User: The target is holo-[acyl-carrier-protein] synthase from Bacillales.

Target sequence: MIYGIGTDLVELKRFQSIDLQRFALRICTKEEIERLPHHPTRFLESLAGRFAAKEAFSKACGTGIGAKLGWLDIEILPNQDGKPVLQIAKQAKMRLFPGKEVHAHVSITHTESYAMAMVVLEEIHNHS

Starting minibinder sequence: SGDPAYDASFRYVLHSLVYTDDGDEDLREDVQSLLDSTEDLDEVRAYRAEFERFAAENGLSPELVKLIRKVFERKLQ

Predicted complex (target, then binder):
């Protein structure tokens, strides 16, 4: 069953005046930072995509990023095929989805000017 | 335009306020940089209005709110 859906669209040029290293440290886990591209253009594109994905997740939950859900509660790492997989910190999951099993699905795309993400939340109804 | 919902850099800076303390000079620099890159003062006023709403909804500390208000005041004078 679909529990929620969220999208976010990000214009890359809006980040030209932002300290990108500080941006990375604020929105990415240590594991995510280790996987960021080294090339400056790809670095910004990757960060913008992750920002869009985490914002989209927060919209799918209905909370937005704020006191109930932070960027570091959300981790997006590639699987063996390079597909982004979204994981939620255990304490945040318990806060957001008490008594429910919810799986997040994410897709991220970008052009040279924009990044976009879509998140679908799936509630699992497997009664034992 | 002047709609804060469409400015990802403003959303980034605004949402960062939840996870930083009152004395964070980097936070002040980020707000300052955003406002310095914003020439339209009506847009700056829209950002201030959204900041006040967000701060109230998320219970930001009064000391942090006071700090950020000073940055807006400087830009708007």
């Amino acid at each position: 069953m679909i529990y929620g859906i969220g999208t976010d669209l990000v214009e890359l040029k809006r980040f030209q005046s932002i300290d990108l290293q500080r941006f990375a440290l604020r929105i990415c886990t240590k594991e995510e930072i280790e996987r960021l591209p080294h090339h400056p253009t790809r670095f910004l594109e990757s960060l913008a995509g992750r920002f869009a994905a985490k914002e989209a997740f927060s919209k799918a939950c209905g909370t937005g990023i704020g006191a109930k859900l932070g960027w570091l509660d959300i981790e997006i790492l590639p699987n063996q095929d390079g597909k982004p997989v979204l994981q939620i910190a255990k304490q945040a999951k318990m806060r957001l989805f008490p008594g429910k099993e919810v799986h997040a699905h994410v897709s991220i795309t970008h052009t040279e000017s924009y990044a976009m993400a879509m998140v679908v939340l799936e509630e699992i109804h497997n009664h034992s | 335009s002047g709609d804060p919902a469409y400015d990802a850099s403003f959303r980034y800076v605004l949402h960062s306020l939840v996870y930083t303390d009152d004395g964070d000079e980097d936070l002040r620099e980020d707000v300052q940089s955003l406002l310095d890159s914003t020439e339209d003062l009506d847009e700056v006023r829209a950002y201030r209005a959204e900041f006040e709403r967000f701060a109230a909804e998320n219970g930001l500390s009064p000391e942090l709110v006071k700090l950020i208000r000073k940055v807006f005041e400087r830009k708007l004078q």

Model: Every structure and binding outcome here is predicted from models of the complex, not measured.

User: The first candidate mutates the binder with R11L, Y12F and S37T. On the target, Arg11 pairs with Asp8 and Glu55, Tyr12 hydrogen-bonds to Arg26 amid hydrophobic residues, and Ser37 grazes Ser17. What happens?

Model: Predicted affinity is much lower, with no reliable pose. Losing two salt bridges and a hydrogen bond may explain it. The starting design remains the reference.

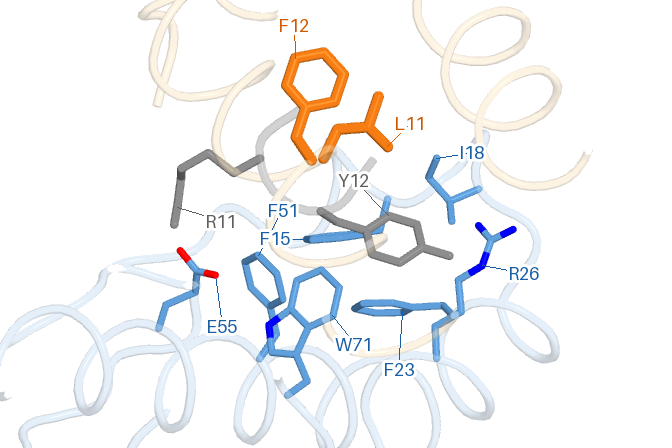
R11L and Y12F, overlaid on the reference pose near target Arg26, Phe51 and Glu55, with old side chains gray, new ones orange and target residues blue. Throughout, dashed lines are the polar contacts of just the one model drawn; the text counts only contacts that most of the models share.

User: What about S9Y, H15V and N58A? Ser9 and Asn58 hydrogen-bond to the backbone of target Arg14 and Ala67, respectively, and His15 to target Glu55.

Model: These are predicted to impair binding severely, leaving the pose uncertain. Three polar contacts are at stake together, so no single mutation can be blamed.

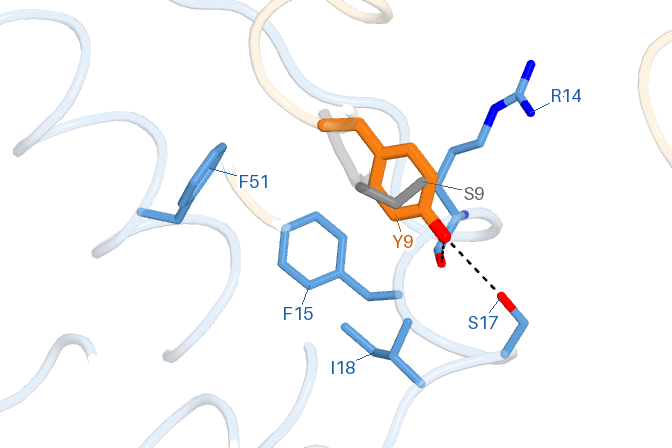
S9Y beside target Arg14, Phe15 and Ile18.

User: And R11Y with Y12H? Besides their polar contacts, both original residues rest against target Phe51.

Model: Predicted affinity drops sharply, and no dependable complex emerges. Tyrosine lacks arginine's charge, and histidine probably fills the hydrophobic patch poorly.

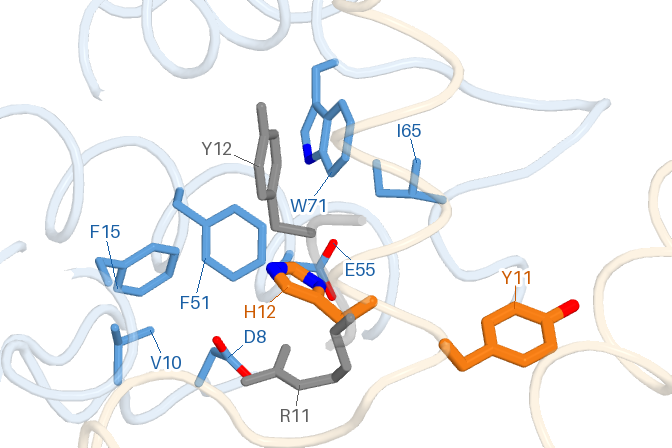
R11Y and Y12H, overlaid on the reference pose near target Asp8, Phe51 and Glu55.

User: Suppose R11Y comes with Y12M, replacing the ring that lies against target Ile18, Phe23 and Ile27?

Model: Predicted affinity is again far lower, without a trustworthy pose. Methionine is hydrophobic but cannot reproduce tyrosine's hydroxyl, and the salt bridges of binder Arg11 are still missing.

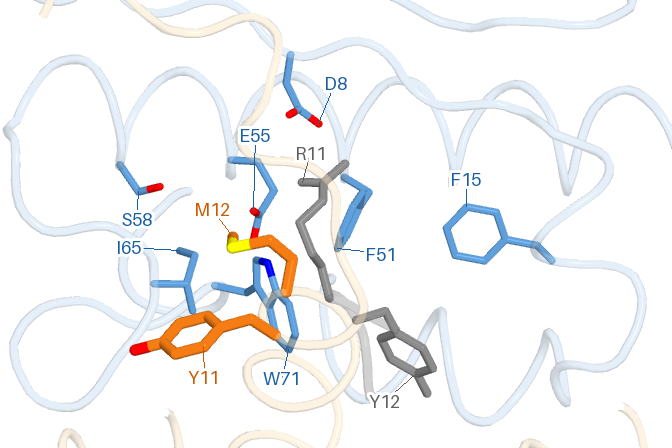
R11Y and Y12M, overlaid on the reference pose near target Asp8, Phe51 and Glu55.

User: Next are H15R and V18A, in the first helix. His15 touches target Glu55, Ile65 and Trp71, while Val18 touches target Gly66.

Model: The pair is predicted to improve binding and becomes the reference. Binder Arg15 forms a salt bridge with target Glu55 and keeps the hydrophobic contacts, while binder Ala18 still meets target Gly66. The charge pairing is a plausible cause, though neither mutation appears alone.

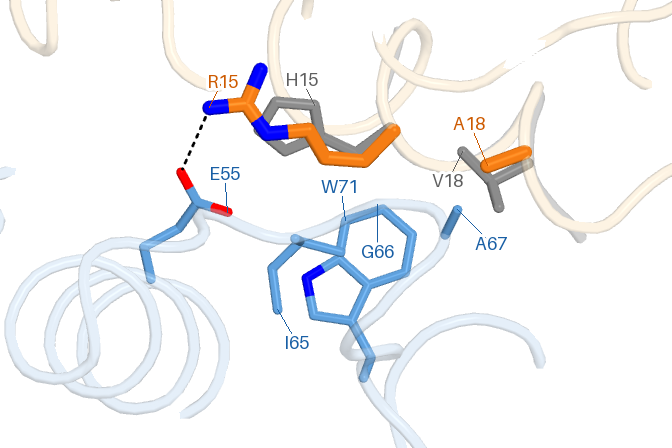
H15R and V18A beside target Glu55, Ile65, Gly66 and Trp71.

User: How does F54R fare? Phe54, in the third helix, leans on target Gly66.

Model: It is predicted to impair binding greatly, and the placement becomes unreliable. Arginine may be a poor cover for this glycine, or may disturb the binder's own packing.

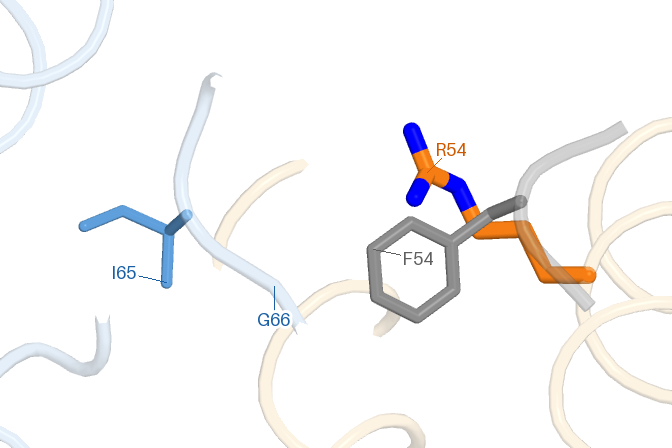
F54R near target Ile65 and Gly66.

User: What of T38L? Thr38 sits in a loop, with no consistent target contact.

Model: Predicted affinity is much higher, making this the reference. Leu38 only brushes target Arg14. Elsewhere, binder Asp26 gains a backbone hydrogen bond with target Arg22, and binder Asp30 reaches target Ile18 and Asp19 while releasing Arg26. The second helix may sit better, but the leucine's own contact hardly explains the gain.

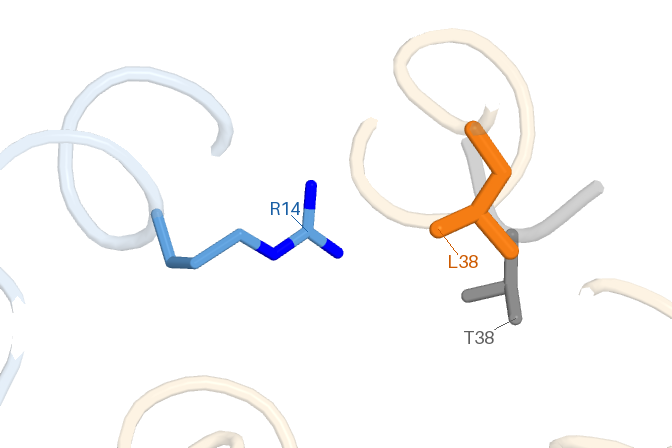
T38L near target Arg14.

User: Now A8P and L34W. Ala8 contacts target Val10 and Phe15; Leu34 lies against target Ser17 and Ile18 and makes a backbone hydrogen bond with target Arg14.

Model: Together they give far lower predicted affinity and no credible pose. Tryptophan may be too bulky here, although proline's part cannot be separated.

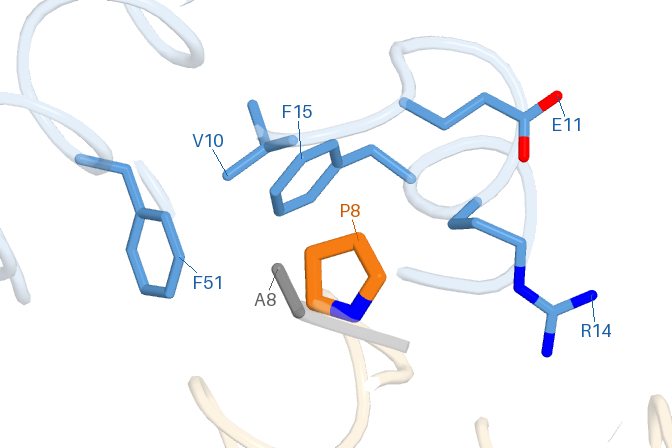
A8P beside target Val10, Arg14, Phe15 and Phe51.

User: What does Y19S do? Tyr19 rests on target Gly66.

Model: The mutation is predicted to impair binding heavily. Ser19 still touches target Gly66, but binder Tyr12 loses target Trp71, and binder Asp26 loses its polar bonds to target Arg22. So small a side chain may let the interface settle less favorably.

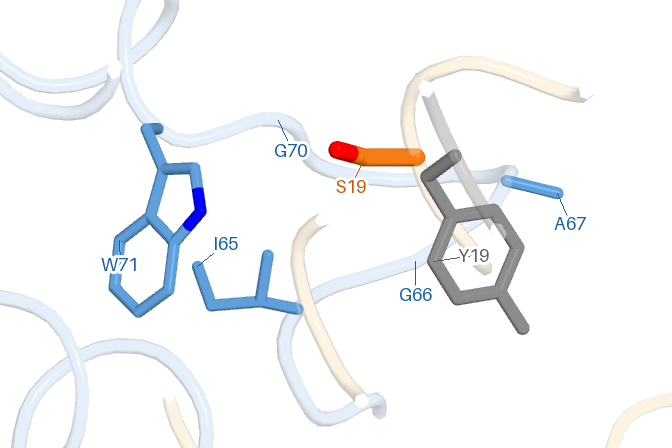
Y19S beside target Gly66, Gly70 and Trp71.

User: Consider Y12E, E29A and D30E. Tyr12 occupies the target's hydrophobic patch, Glu29 skims target Arg22, and Asp30 forms a salt bridge with that arginine.

Model: Predicted affinity falls steeply, with no well-defined pose. Burying a carboxylate among hydrophobic residues is a likely cost, though the other mutations may contribute.

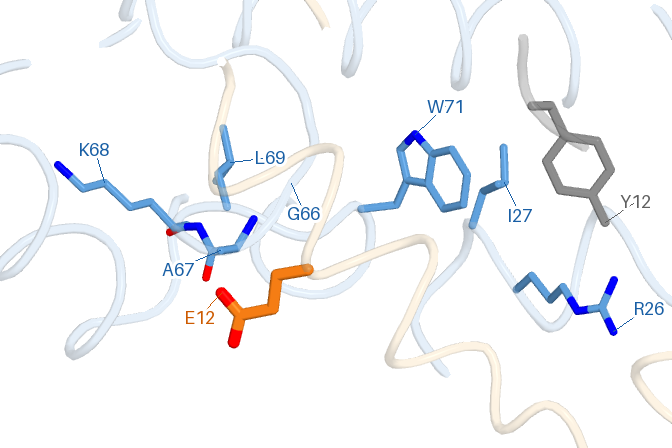
Y12E, overlaid on the reference pose near target Arg26, Ile27 and Trp71.

User: And S9I with Y19Q? Ser9 lies against target Arg14 and Phe15, and Tyr19 against target Gly66.

Model: This candidate has much lower predicted affinity. Ile9 adds target Ile18 and Gln19 keeps target Gly66, but the binder shifts, and its Asp26 loses both polar bonds to target Arg22. The rearrangement may outweigh the added packing.

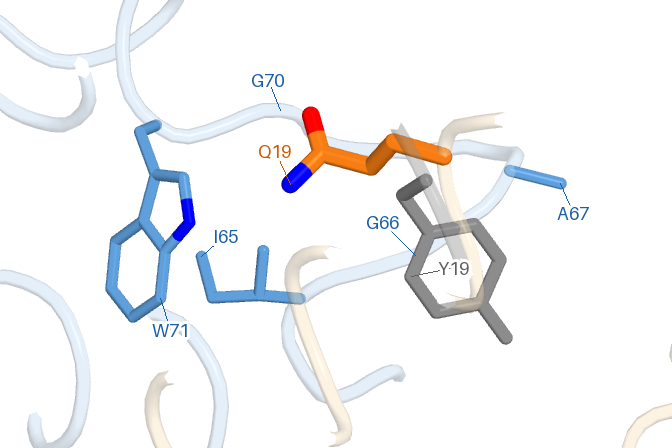
Y19Q near target Gly66, Gly70 and Trp71.

User: What about Y12D and L27R? Both original residues touch target Arg26, and Tyr12 also meets target Phe23, Phe51 and Trp71.

Model: They are predicted to impair binding drastically, and the pose is unresolved. Aspartate probably suits the hydrophobic patch badly, while the new arginine could repel target Arg26.

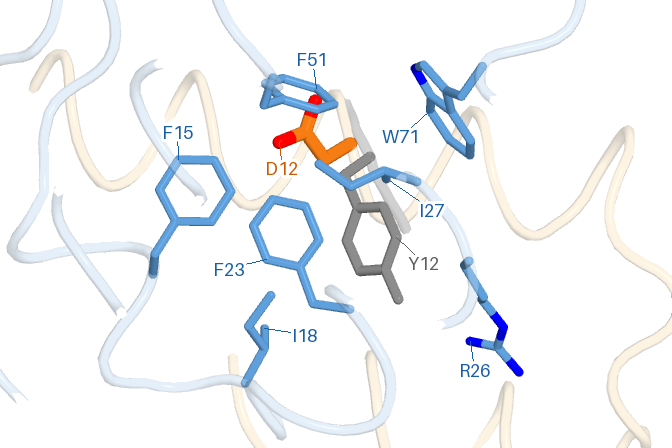
Y12D, overlaid on the reference pose near target Phe23, Arg26 and Phe51.

User: How does Y19Q do alone, replacing the ring on target Gly66?

Model: Predicted affinity is lower. Gln19 only skims target Ile65, Gly66, Gly70 and Trp71, and the binder's second helix loses backbone hydrogen bonds with target Arg14, Asp19 and Arg22. In this setting glutamine seems to find no firm hold.

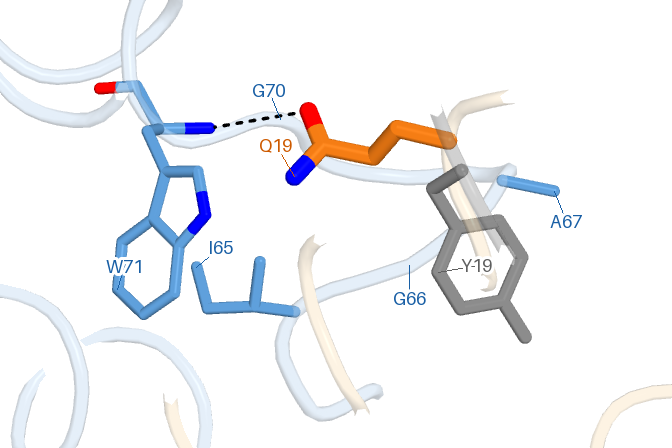
Y19Q near target Ile65, Gly66, Gly70 and Trp71.

User: Next come A8S and D26S. Ala8 touches target Val10 and Phe15, and Asp26 pairs with target Arg22.

Model: Predicted affinity is essentially unchanged, so the reference stays. Ser8 adds a hydrogen bond to the backbone of target Leu9. Ser26 gives up the salt bridge, while binder Asp22 gains one with target Arg26. Gains and losses may cancel.

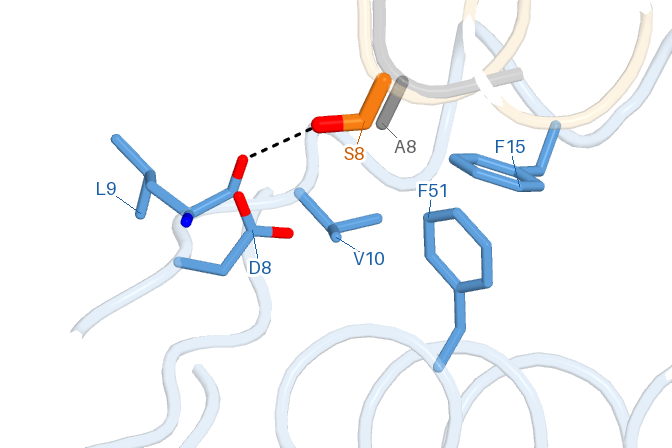
A8S beside target Leu9, Val10 and Phe15.

User: What happens with D7W and R15L? Asp7 forms a salt bridge with target Arg14, and Arg15 with target Glu55.

Model: Much lower affinity is predicted, with no convincing placement. Hydrophobic side chains cannot replace either charge pair, which probably matters.

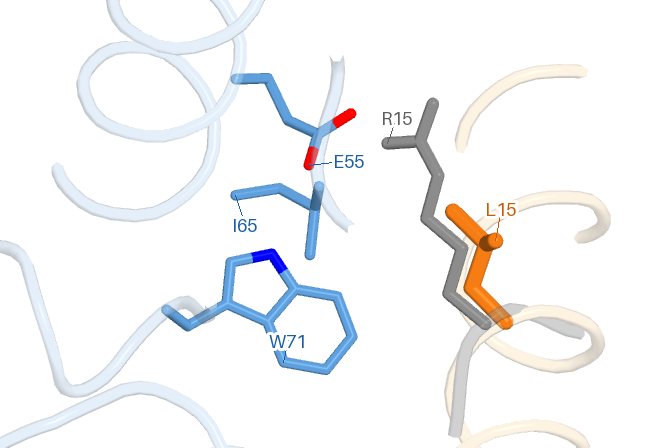
R15L, overlaid on the reference pose near target Glu55, Ile65 and Trp71.

User: And A8P, S9I and L34W together? Ala8 and Ser9 both touch target Phe15, while Leu34 sits against target Ser17 and Ile18.

Model: The combination is predicted to impair binding strongly. Pro8 adds target Arg14 and Phe51, and Ile9 adds target Ile18, but Trp34 makes only glancing contact. Binder Asp30 also loses target Ile18 and Asp19, suggesting that the tryptophan unseats the second helix.

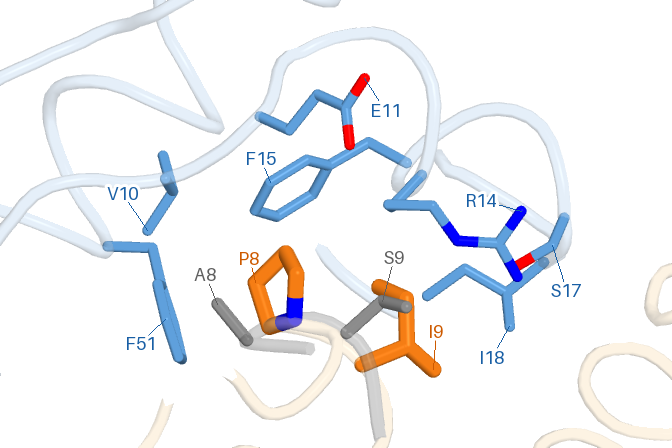
A8P and S9I beside target Val10, Arg14, Phe15, Ile18 and Phe51.

User: What if A8P and S9I, at the residues facing target Phe15, come with Y19Q, at the residue on target Gly66?

Model: This is predicted to improve binding, and it becomes the reference. Pro8 and Ile9 make the same expanded contacts, while Gln19 now hydrogen-bonds to the backbone of target Trp71. Binder Ser16 also bonds to that tryptophan, and binder Asp24 pairs with target Arg26.

Since S9I with Y19Q has much lower predicted affinity, proline makes the difference in this combination. Its ring may both fit the hydrophobic surface and steady the start of the helix.

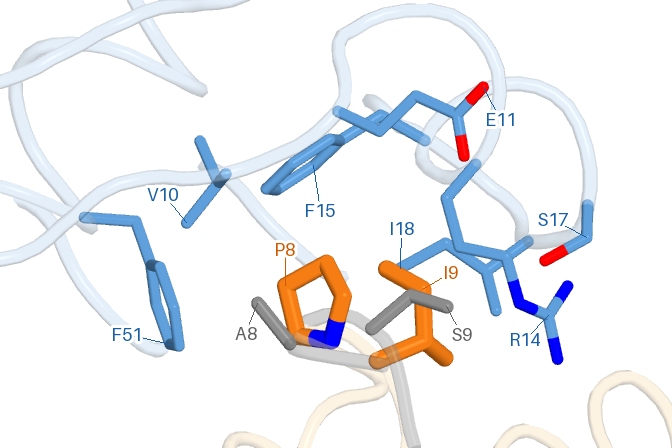
A8P and S9I near target Val10, Arg14, Phe15, Ile18 and Phe51.

User: What about Y12F alone? Tyr12 hydrogen-bonds to target Arg26 and nestles among target Ile18, Phe23, Ile27, Phe51 and Trp71.

Model: Predicted affinity is far lower. Phe12 retains most of the packing but loses the hydrogen bond and target Ile18, and binder Arg11 loses target Glu55 and Phe51. Only a hydroxyl is removed, so it likely helps position the whole helix.

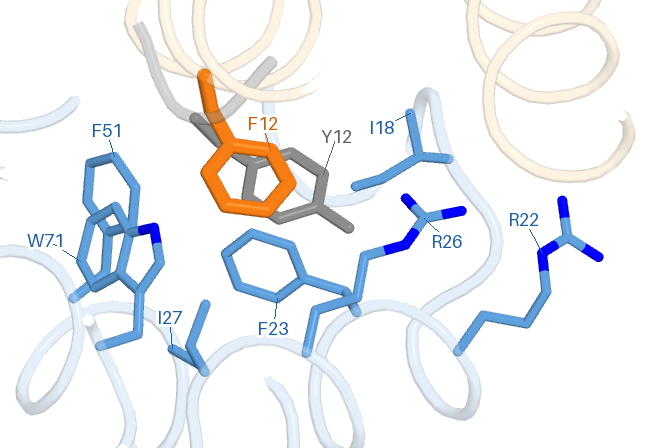
Y12F among target Ile18, Phe23, Arg26, Ile27, Phe51 and Trp71.

User: Which design comes out best, and what does this target want?

Model: The best carries A8P, S9I, H15R, V18A, Y19Q and T38L. It has a confidently modeled interface and much higher predicted affinity than the start.

Final sequence: SGDPAYDPIFRYVLRSLAQTDDGDEDLREDVQSLLDSLEDLDEVRAYRAEFERFAAENGLSPELVKLIRKVFERKLQ

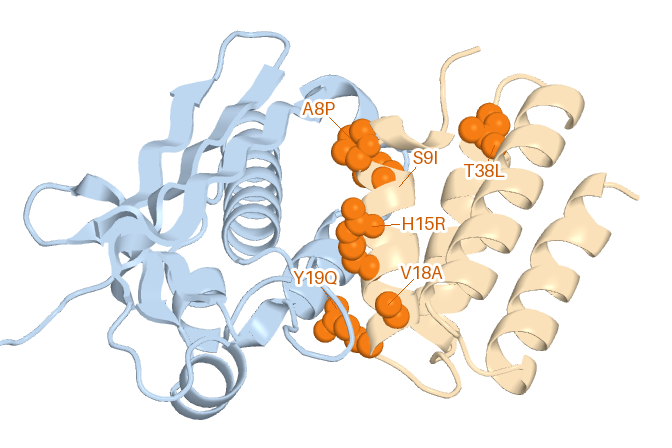
The whole final complex, with the target pale blue, the binder pale orange and mutated side chains as orange spheres.

The predictions favor a first helix anchored by Tyr12, whose ring fills the target's hydrophobic patch and whose hydroxyl reaches target Arg26. Beside it, they favor arginines at binder positions 11 and 15, facing target Asp8 and Glu55, although that evidence comes from combined mutations. Binder Pro8 and Ile9 cover the surface around target Phe15, and Gln19 is favored only in their company.

Around this core, acidic binder residues at 7, 24, 29 and 30 meet target Arg14, Arg22 and Arg26, while binder Asp26 appears replaceable. Leucine is favored at binder position 38 despite little direct contact.

The predictions argue against replacing Tyr12, even with phenylalanine, or removing the positive charges beside it. They also disfavor serine at binder position 19, arginine at 54 and, in both combinations tried, tryptophan at 34.